The target is the ribonuclease VapC from Clostridia.

Target sequence: MKIFVDTGAFYALIDRDDPYHLSARKCWSEILAGEDLLVLTNYIVSESYTLLRYRLSFQVAADFIDRLEASASRGRTLVVSGGKEYERRAREILLDFQEQDLSYTDGISLAVIEILHIPRVFSYDRHFSLAGVKVVPGRGQ

Starting nanobody, numbered sequentially along the chain: EVQLVESGGGVVQPGGSLRLSCVASRITSSSYYMAWYRQTPGNQRDWLATIFSDGESFYADSVKGRFTVSRDNAKNTVYLQMNSLRPEDTALYYCRDLWTGYWGQGTLVTVSS

This is the structural model for those sequences.
């Protein structure tokens, strides 16, 4: 099975002062204990590195990239590179939900979730409910 | 390449205790997320506990309060302290590096009078 992971989830995992930190680490432990393929986009890699670099440190941001590469080389993580198909679909999604405050990265994420039929998302961003998929952690986590 | 070697398994009476060890062959960052599992014949491996590099830990309800995971980063070793052992704890116990997916070879625990 596949699970999509966004920037907010990665940030919560790493910054011990994040209000979702303990919830994120518990959720991550459960996800990693299973056999799910982790899915994210190159836009999320870029966004996550930048946020970690800005708010924490170079070393933390560099370690994040190194961990992703190790996981991807073992087939545990799929980093989806943007392409014309995903970008075209993302633009349609952004237009269809123009009343929502979606970022371009959100549009790409929703397109990837749709096209790859991803059934679950690890995120704290309520916009992923627009995808009609299960968002984890659930209530009470 | 990371190799994980479990040890400390054996035969123990109900109510007894054992401490399992898992030694990683490398001392680097590949040990960020370590976990213990167990497997009985004919069943899939069951997750028991996870420990992060800073010592924060999470447990399956089935072992909470009886098992404690800990680590010594200087020795590249993770431990599972098992107390109040029951016959249903009889299994092959594995450690796993959750980030890379590497498994250890397992160590057998038998709880029997």
């Amino acid at each position: 099975m596949k699970i999509f992971v966004d920037t907010g989830a990665f940030y919560a995992l790493i910054d011990r002062d994040d209000p979702y930190h303990l919830s994120a680490r518990k959720c991550w432990s459960e996800i990693l204990a299973g056999e799910d393929l982790l899915v994210l986009t190159n836009y999320i890699v870029s966004e996550s590195y930048t946020l970690l670099r800005y708010r924490l440190s170079f070393q933390v941001a560099a370690d994040f990239i190194d961990r992703l590469e190790a996981s991807a080389s073992r087939g545990r993580t799929l980093v989806v590179s943007g392409g014309k198909e995903y970008e075209r679909r993302a633009r349609e999604i952004l237009l269809d939900f123009q009343e929502q405050d979606l970022s371009y990265t959100d549009g790409i994420s929703l397109a990837v979730i749709e096209i790859l039929h991803i059934p679950r998302v690890f995120s704290y961003d309520r916009h992923f409910s627009l995808a009609g998929v299960k968002v984890v952690p659930g209530r009470g986590q | 390449e990371v190799q994980l070697v479990e040890s400390g398994g054996g035969v123990v009476q109900p109510g007894g205790s054992l401490r399992l060890s898992c030694v990683a062959s490398r001392i680097t960052s590949s040990s960020y997320y370590m976990a213990w599992y167990r497997q009985t014949p004919g069943n899939q491996r069951d997750w028991l506990a996870t420990i992060f590099s800073d010592g924060e830990s999470f447990y399956a309800d089935s072992v909470k309060g009886r098992f404690t995971v800990s680590r010594d980063n200087a020795k590249n070793t993770v431990y599972l302290q098992m107390n109040s052992l029951r016959p249903e704890d009889t299994a092959l116990y594995y450690c796993r590096d959750l980030w890379t997916g590497y498994w250890g070879q397992g160590t057998l625990v038998t709880v029997s009078s």

Every structure and binding outcome described here is a computational prediction, not a measurement.

## Trial 1

Problem: Would changing the binder's threonine 50 to leucine, phenylalanine 58 to glycine and tyrosine 102 to serine hurt its grip on the target?

Solution: Yes, predicted binding weakens greatly. In the starting binder, Thr50 hydrogen-bonds to target Ser29, Phe58 lies against target Arg25, Lys26 and Ser29, and Tyr102 bonds to target Arg74. The variant has no reliable pose, plausibly because two contacting rings and a hydroxyl disappear together. The starting design remains the current lead.

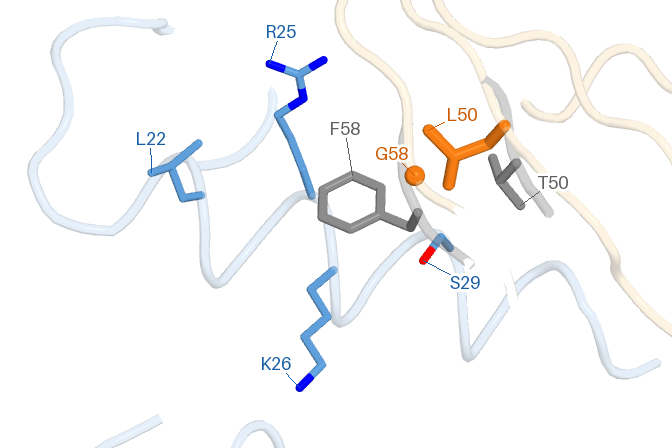
Phenylalanine 58 to glycine and threonine 50 to leucine, with old side chains gray, new ones orange, and target Arg25, Lys26 and Ser29 blue. Each close-up shows one of several predicted models, with close polar atoms joined by dashes; the discussion ignores those that don't recur across predictions.

## Trial 2

Problem: What's the binding outcome of tyrosine 32 to serine, phenylalanine 58 to serine and tyrosine 102 to asparagine?

Solution: A predicted reduction, so the edits are dropped. Each original ring rests on a target arginine: Arg67, Arg25 and Arg74, respectively. Small polar groups probably cannot replace those broad surfaces, though the variant's placement is too uncertain to tell.

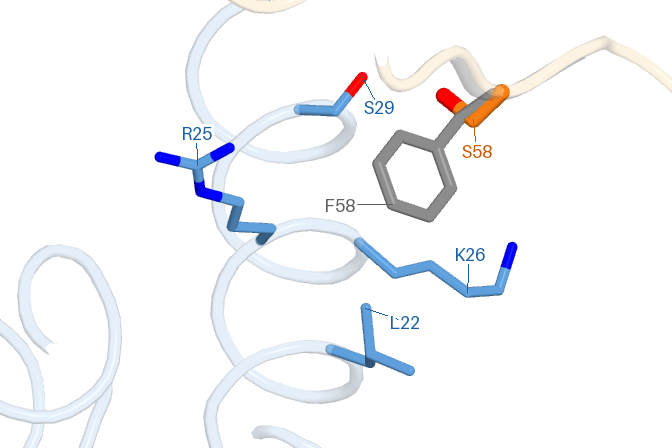
Phenylalanine 58 to serine, overlaid on the earlier pose near target Arg25, Lys26 and Ser29.

## Trial 3

Problem: Is binding better after leucine 98 to serine and threonine 100 to serine, or not?

Solution: Better, yes, by prediction, and this becomes the current lead. Both edits lie in CDR3, the third binding loop. Ser98 keeps leucine's contact with target Leu32 and its backbone hydrogen bond to target Arg76. Ser100 settles against target Ala70, whereas threonine only grazed target Arg74.

Between them, binder Trp99 now reaches target Phe10, although it and binder Tyr32 lose hydrogen bonds to target Arg67. The serines may let the loop seat differently, but neither can be credited alone.

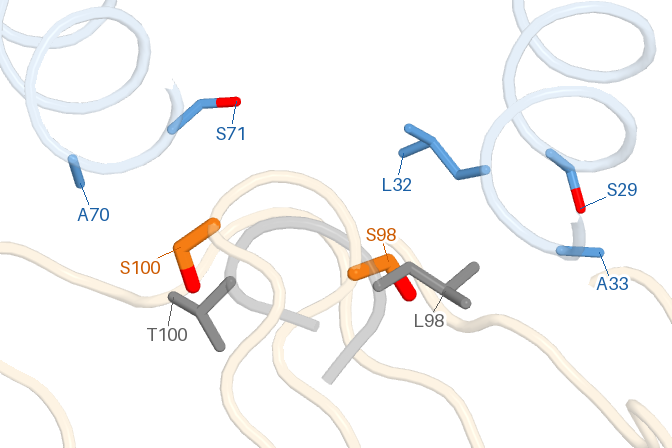
Leucine 98 to serine and threonine 100 to serine, with target Leu32, Ala70 and Ser71.

## Trial 4

Problem: Does changing tyrosine 33 to lysine and arginine 96 to tyrosine help or hurt?

Solution: It hurts predicted binding badly, and the current lead stays. Binder Tyr33 covers target Trp28 and Leu32, while binder Arg96 forms a salt bridge with target Glu35. No dependable pose emerges. Tyrosine cannot supply that bridge, and lysine may bring an unwelcome positive charge near target Arg67.

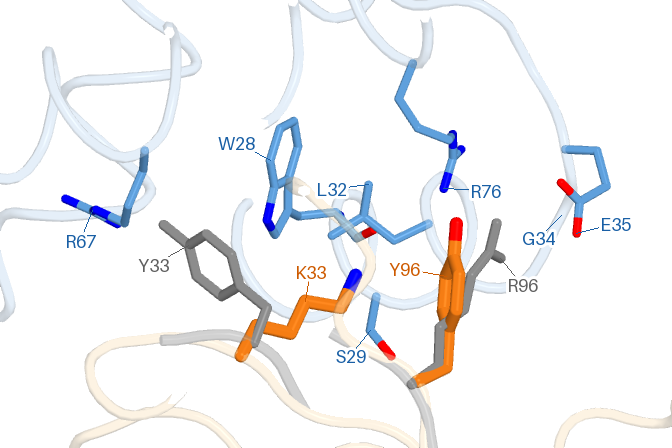
Tyrosine 33 to lysine and arginine 96 to tyrosine, overlaid on the earlier pose with target Trp28, Glu35 and Arg67.

## Trial 5

Problem: Gain, loss or no change from serine 31 to isoleucine and glutamate 56 to leucine?

Solution: A large predicted loss, so neither edit is kept. Binder Ser31 has no steady target contact, but Glu56, in CDR2, pairs with target Arg25. Removing that negative charge is the likelier cause, though the variant's contacts are unresolved.

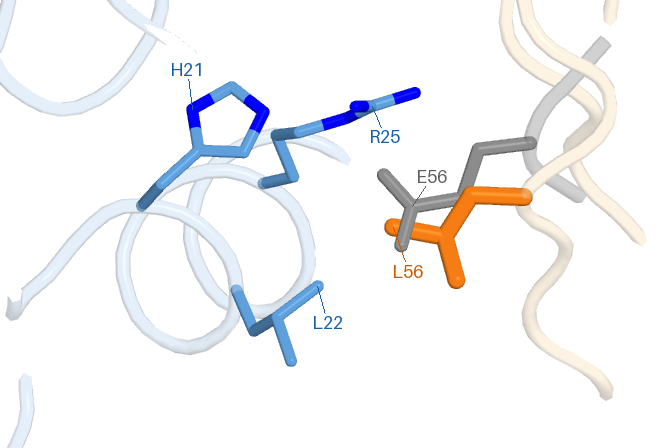
Glutamate 56 to leucine beside target His21, Leu22 and Arg25.

## Trial 6

Problem: Would a variant with tyrosine 33 to phenylalanine, serine 100 to glycine and tyrosine 102 to glutamate bind better or worse than the current lead?

Solution: Far worse, as computed, and it is set aside. The original residues touch target Trp28 and Leu32, Ala70, and Arg74, respectively. Phenylalanine preserves a ring, but glycine may loosen CDR3, and glutamate removes the flat face against target Arg74. Without a trustworthy pose, the cause stays open.

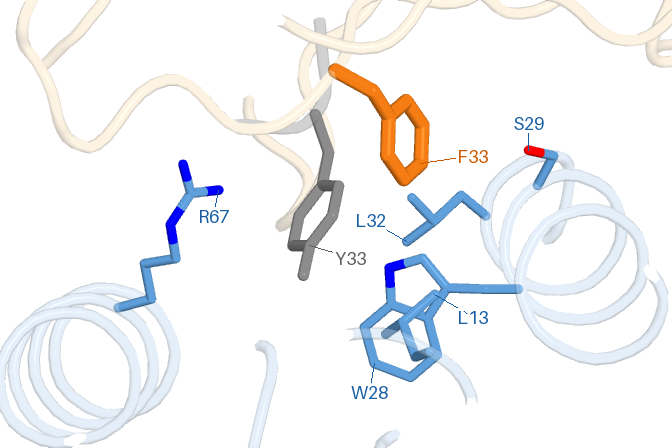
Tyrosine 33 to phenylalanine among target Trp28, Leu32 and Arg67.

## Trial 7

Problem: Would changing the binder's serine 29 to lysine, arginine 96 to tryptophan and tyrosine 102 to serine hurt its grip?

Solution: Yes, binding is expected to weaken sharply, so the current lead stands. Binder Ser29 has no stable partner, but the other edits remove the charge facing target Glu35 and the ring against target Arg74. Those losses could explain why the variant cannot be placed with confidence.

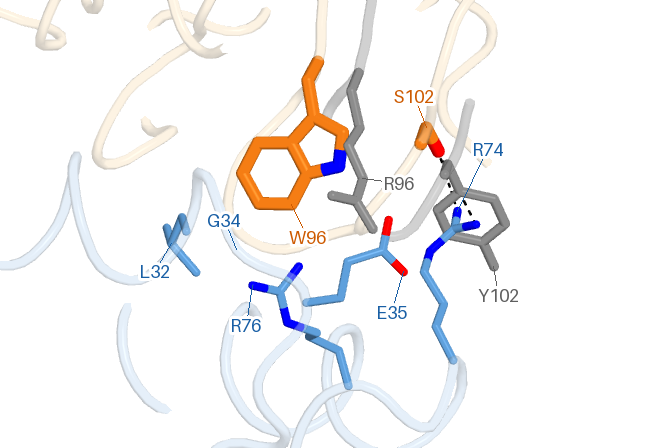
Arginine 96 to tryptophan and tyrosine 102 to serine, with target Glu35, Arg74 and Arg76.

## Trial 8

Problem: What's the binding outcome of phenylalanine 58 to arginine and tryptophan 99 to valine?

Solution: A steep predicted reduction, and both edits are discarded. Binder Trp99 fills a largely hydrophobic pocket that includes target Phe10, Trp28, Leu32, Phe64 and Leu68, and hydrogen-bonds to target Ser71 and Thr77. Valine is much smaller, and its side chain cannot form such bonds. Arginine at 58 would also face the positive target residues Arg25 and Lys26. Either edit could account for the lack of a settled pose.

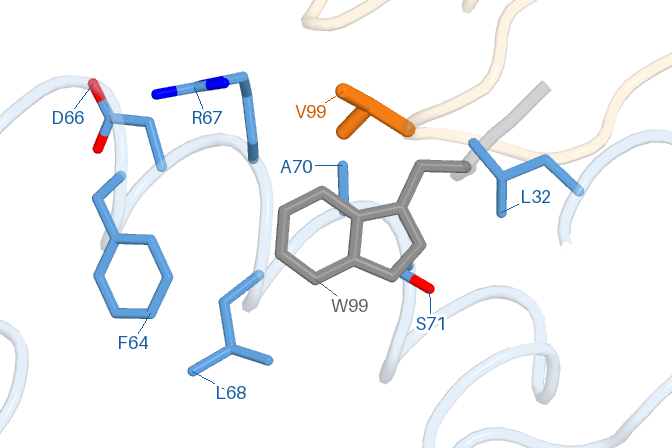
Tryptophan 99 to valine, overlaid on the earlier pose among target Leu32, Phe64, Leu68 and Ser71.

## Trial 9

Problem: Is binding better after arginine 96 to phenylalanine and serine 98 to aspartate, or not?

Solution: Not better. It is predicted to be much worse, and the current lead holds. Phenylalanine cannot keep arginine's salt bridge to target Glu35, and aspartate puts a charge where serine touches the hydrophobic target Leu32. Both look unfavorable, but there is no reliable structure to confirm it.

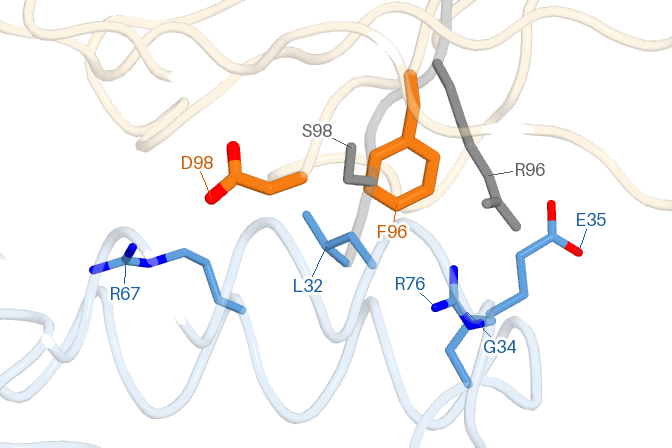
Arginine 96 to phenylalanine and serine 98 to aspartate, with target Leu32, Glu35 and Arg76.

## Trial 10

Problem: Does changing threonine 50 to leucine, phenylalanine 52 to glutamate and phenylalanine 58 to tryptophan help or hurt?

Solution: It hurts modelled binding severely, and nothing carries forward. These CDR2 residues cover the target helix around Arg25, Trp28 and Ser29, with binder Phe52 also reaching target Leu13. The new pose is uncertain. Glutamate gives up an aromatic surface, while the two bulkier side chains may crowd the helix.

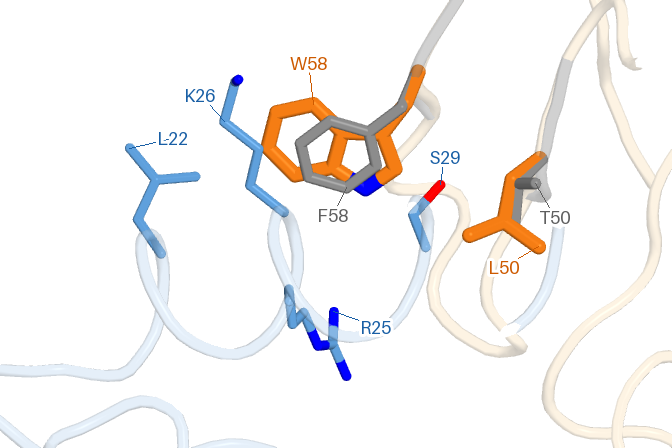
Phenylalanine 58 to tryptophan and threonine 50 to leucine, overlaid on the earlier pose near target Arg25, Lys26 and Ser29.

## Trial 11

Problem: Gain, loss or no change from editing the binder's serine 29 to threonine, tyrosine 32 to lysine and glycine 101 to asparagine?

Solution: A large predicted gain, making this the current lead. In CDR1, Thr29 hydrogen-bonds to target Arg67, where serine had no steady contact. Lys32 still leans on that arginine and replaces tyrosine's hydrogen bond to target Asp63 with a salt bridge, at the price of like charges sitting close together.

In CDR3, glycine bonded to target Arg74 through its own backbone. Asn101 bonds to that arginine's backbone and also lies against target Arg76. Each edit adds something plausible, so the credit belongs to the set.

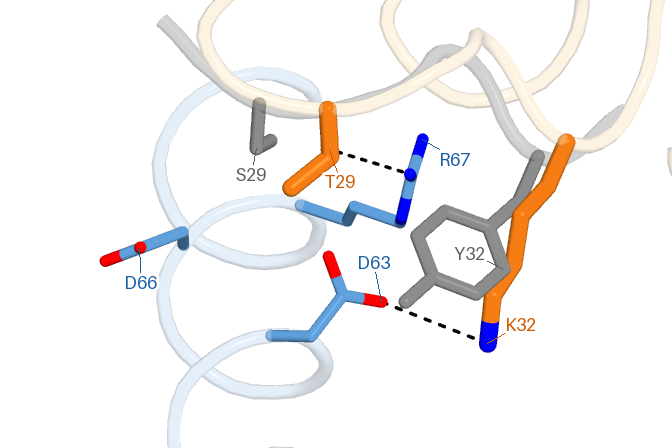
Tyrosine 32 to lysine and serine 29 to threonine, with target Asp63, Asp66 and Arg67.

## Trial 12

Problem: Would a variant with serine 31 to asparagine, lysine 32 to tyrosine and asparagine 101 to glycine bind better or worse than the current lead?

Solution: Much worse in the prediction, so it is rejected. Position 31 only brushes the target with either residue. Tyr32 stays on target Arg67 but lacks the bridge to target Asp63, and Gly101 gives up contact with target Arg76. Binder Thr29 remains, which suggests it does not explain the previous gain alone.

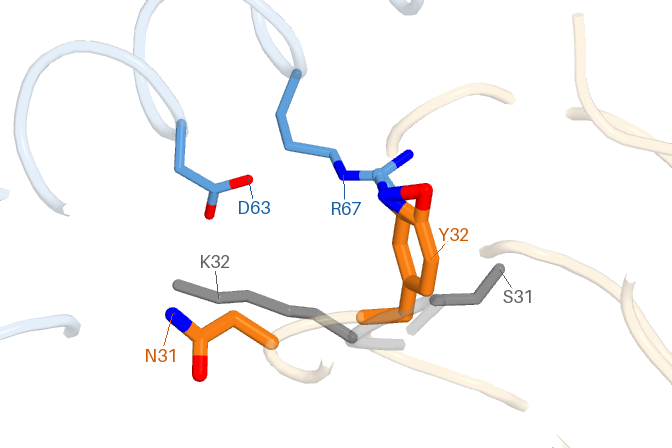
Lysine 32 to tyrosine and serine 31 to asparagine, beside target Asp63 and Arg67.

## Trial 13

Problem: Would serine 98 to valine, serine 100 to threonine and asparagine 101 to glycine hurt the binder's grip?

Solution: Yes, computed binding falls sharply, and the current lead is unchanged. Binder Ser98 touches target Leu32, Ser100 skims the target helix around Ala70, and Asn101 engages target Arg74 and Arg76. The variant finds no convincing pose. Branched side chains flanking binder Trp99 may fit poorly, and glycine removes asparagine's side-chain contacts.

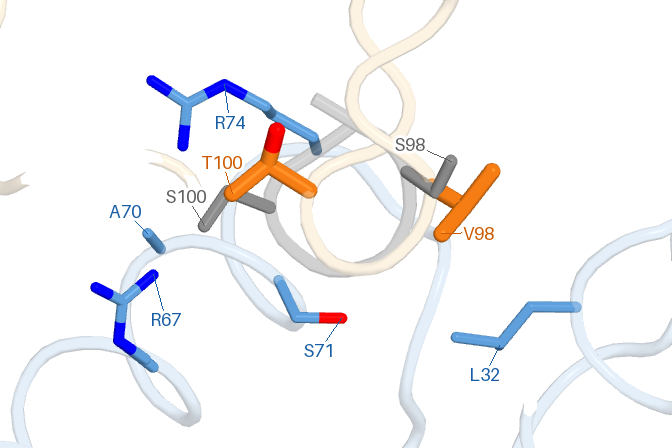
Serine 100 to threonine and serine 98 to valine, with target Leu32, Ala70 and Arg74.

## Trial 14

Problem: What's the binding outcome of lysine 32 to asparagine and phenylalanine 52 to leucine?

Solution: A major reduction in predicted binding, so both are dropped. Neutral Asn32 still touches target Arg67 but loses the salt bridge to target Asp63. Phe52 spanned target Arg25, Trp28 and Ser29, whereas Leu52 reaches only Arg25. This helix face seems to suit a ring, though the two losses cannot be separated.

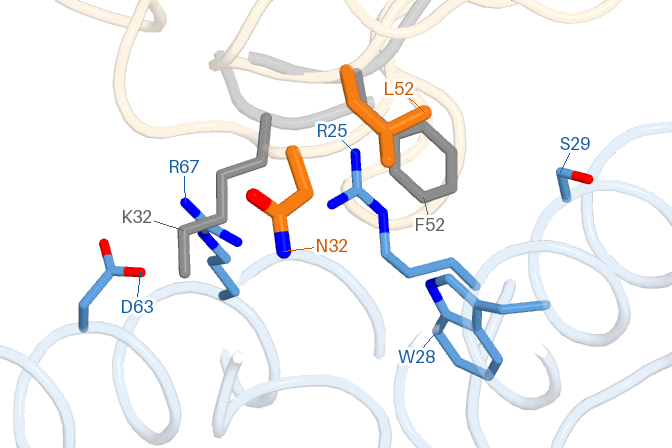
Phenylalanine 52 to leucine and lysine 32 to asparagine, with target Arg25, Trp28, Asp63 and Arg67.

## Trial 15

Problem: Is binding better after serine 30 to tyrosine and tyrosine 33 to tryptophan, or not?

Solution: Not better. The prediction is far worse, and the current lead stays. Tyr30 loses serine's backbone bond to target Arg67, which binder Ser31 takes up. Trp33 keeps target Trp28 but trades target Leu32 for Leu13 and Arg67. Meanwhile, binder Lys32 loses hold of target Asp63 and Arg67, suggesting that the added bulk rearranges CDR1.

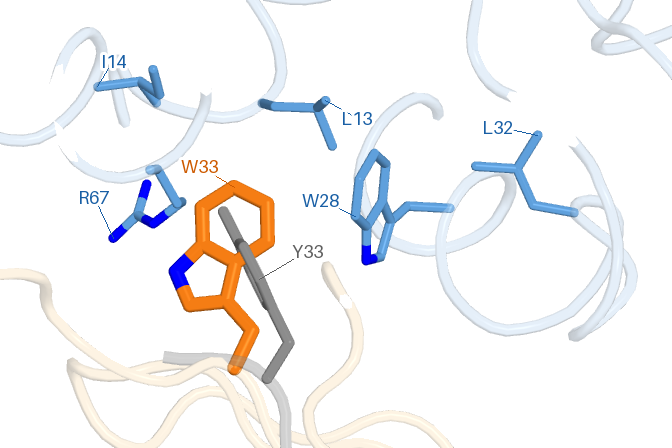
Tyrosine 33 to tryptophan among target Leu13, Trp28, Leu32 and Arg67.

## Trial 16

Problem: Does changing tyrosine 33 to threonine and serine 100 to phenylalanine help or hurt?

Solution: It is predicted to hurt greatly, and neither edit survives. Threonine may be too short to reach target Trp28 and Leu32 as tyrosine does, and phenylalanine may crowd the helix that serine only skims. The pose is too doubtful to check either idea.

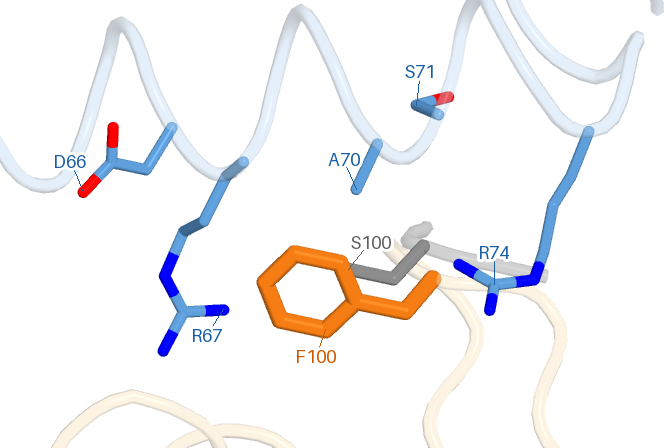
Serine 100 to phenylalanine near target Arg67, Ala70, Ser71 and Arg74.

## Trial 17

Problem: Gain, loss or no change from serine 30 to glycine and phenylalanine 52 to tyrosine?

Solution: Essentially no predicted change, so the current lead is retained. Gly30 preserves the backbone bond to target Arg67, which needs no side chain. Tyr52 keeps a ring on target Arg25 and Trp28, trades target Ser29 for Leu13, and hydrogen-bonds to the Arg25 backbone. The extra bond brings no evident net benefit.

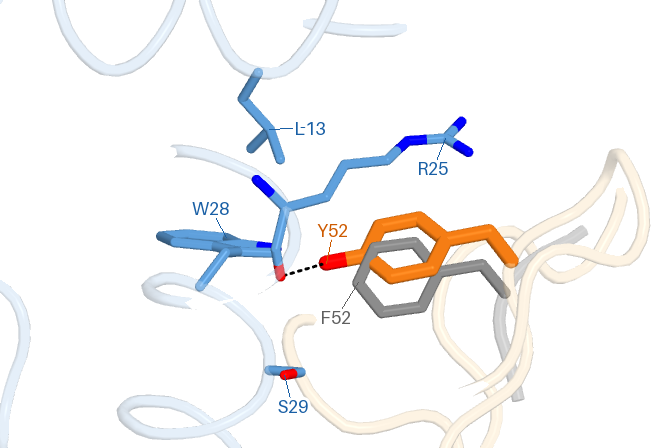
Phenylalanine 52 to tyrosine with target Leu13, Arg25, Trp28 and Ser29.

## Trial 18

Problem: Would a variant with threonine 29 to histidine and tyrosine 33 to glutamate bind better or worse than the current lead?

Solution: Better, as modelled, and both edits are kept. His29 exchanges threonine's hydrogen bond to target Arg67 for packing against target Asp66 and Arg67. Glu33 retains tyrosine's contacts with target Trp28 and Leu32, adding a hydrogen bond to Trp28 and a salt bridge to Arg67. Its carbon stem apparently supplies the packing while its charged tip finds polar partners.

Binder Lys32 loses its bridge to target Asp63, but also its close approach to the like charge of Arg67. Binder Ser30 shifts its bonding from target Arg67 to Asp63. Neither edit is tested alone.

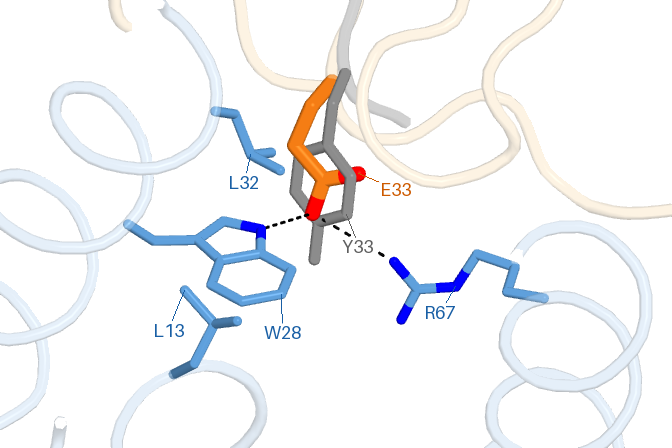
Tyrosine 33 to glutamate among target Leu13, Trp28, Leu32 and Arg67.

## What the target wants

The design from trial 18 is the best overall, with a confidently modelled interface and far better predicted binding than the start. It carries His29, Lys32, Glu33, Ser98, Ser100 and Asn101.

Final sequence: EVQLVESGGGVVQPGGSLRLSCVASRITHSSKEMAWYRQTPGNQRDWLATIFSDGESFYADSVKGRFTVSRDNAKNTVYLQMNSLRPEDTALYYCRDSWSNYWGQGTLVTVSS

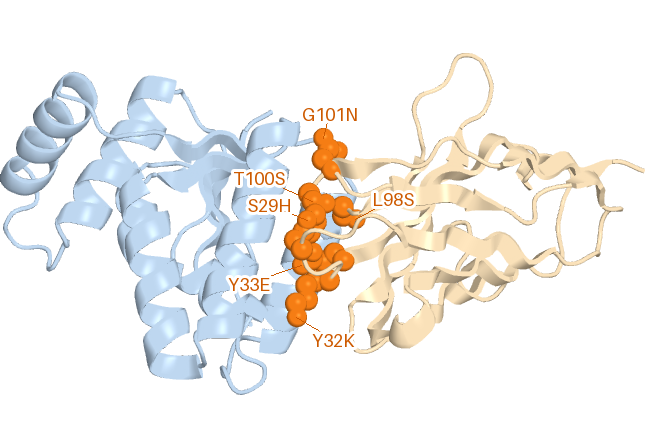
The final complex, with the target pale blue, the binder pale orange and side chains that differ from the start as orange spheres.

The predictions favor a CDR3 with Trp99 in the target's hydrophobic pocket, flanked by serines. They also favor Arg96 paired with target Glu35, Asn101 against target Arg74 and Arg76, and Tyr102 on target Arg74.

In CDR2, they favor phenylalanine or tyrosine at 52 and phenylalanine at 58, with the acidic Asp54 and Glu56 meeting target Arg25. In CDR1, they favor side chains that engage target Asp63, Asp66 and Arg67, including a glutamate at 33 that still reaches target Trp28 and Leu32. Binder framework residues Tyr37 and Trp47 cover target Ala33, but no trial tests them.

Designs fare worse in the predictions when they strip the rings from 52, 58, 99 or 102, neutralize 56 or 96, or enlarge the serines beside Trp99. Because every trial combines edits, these preferences are inferences about each position rather than isolated effects.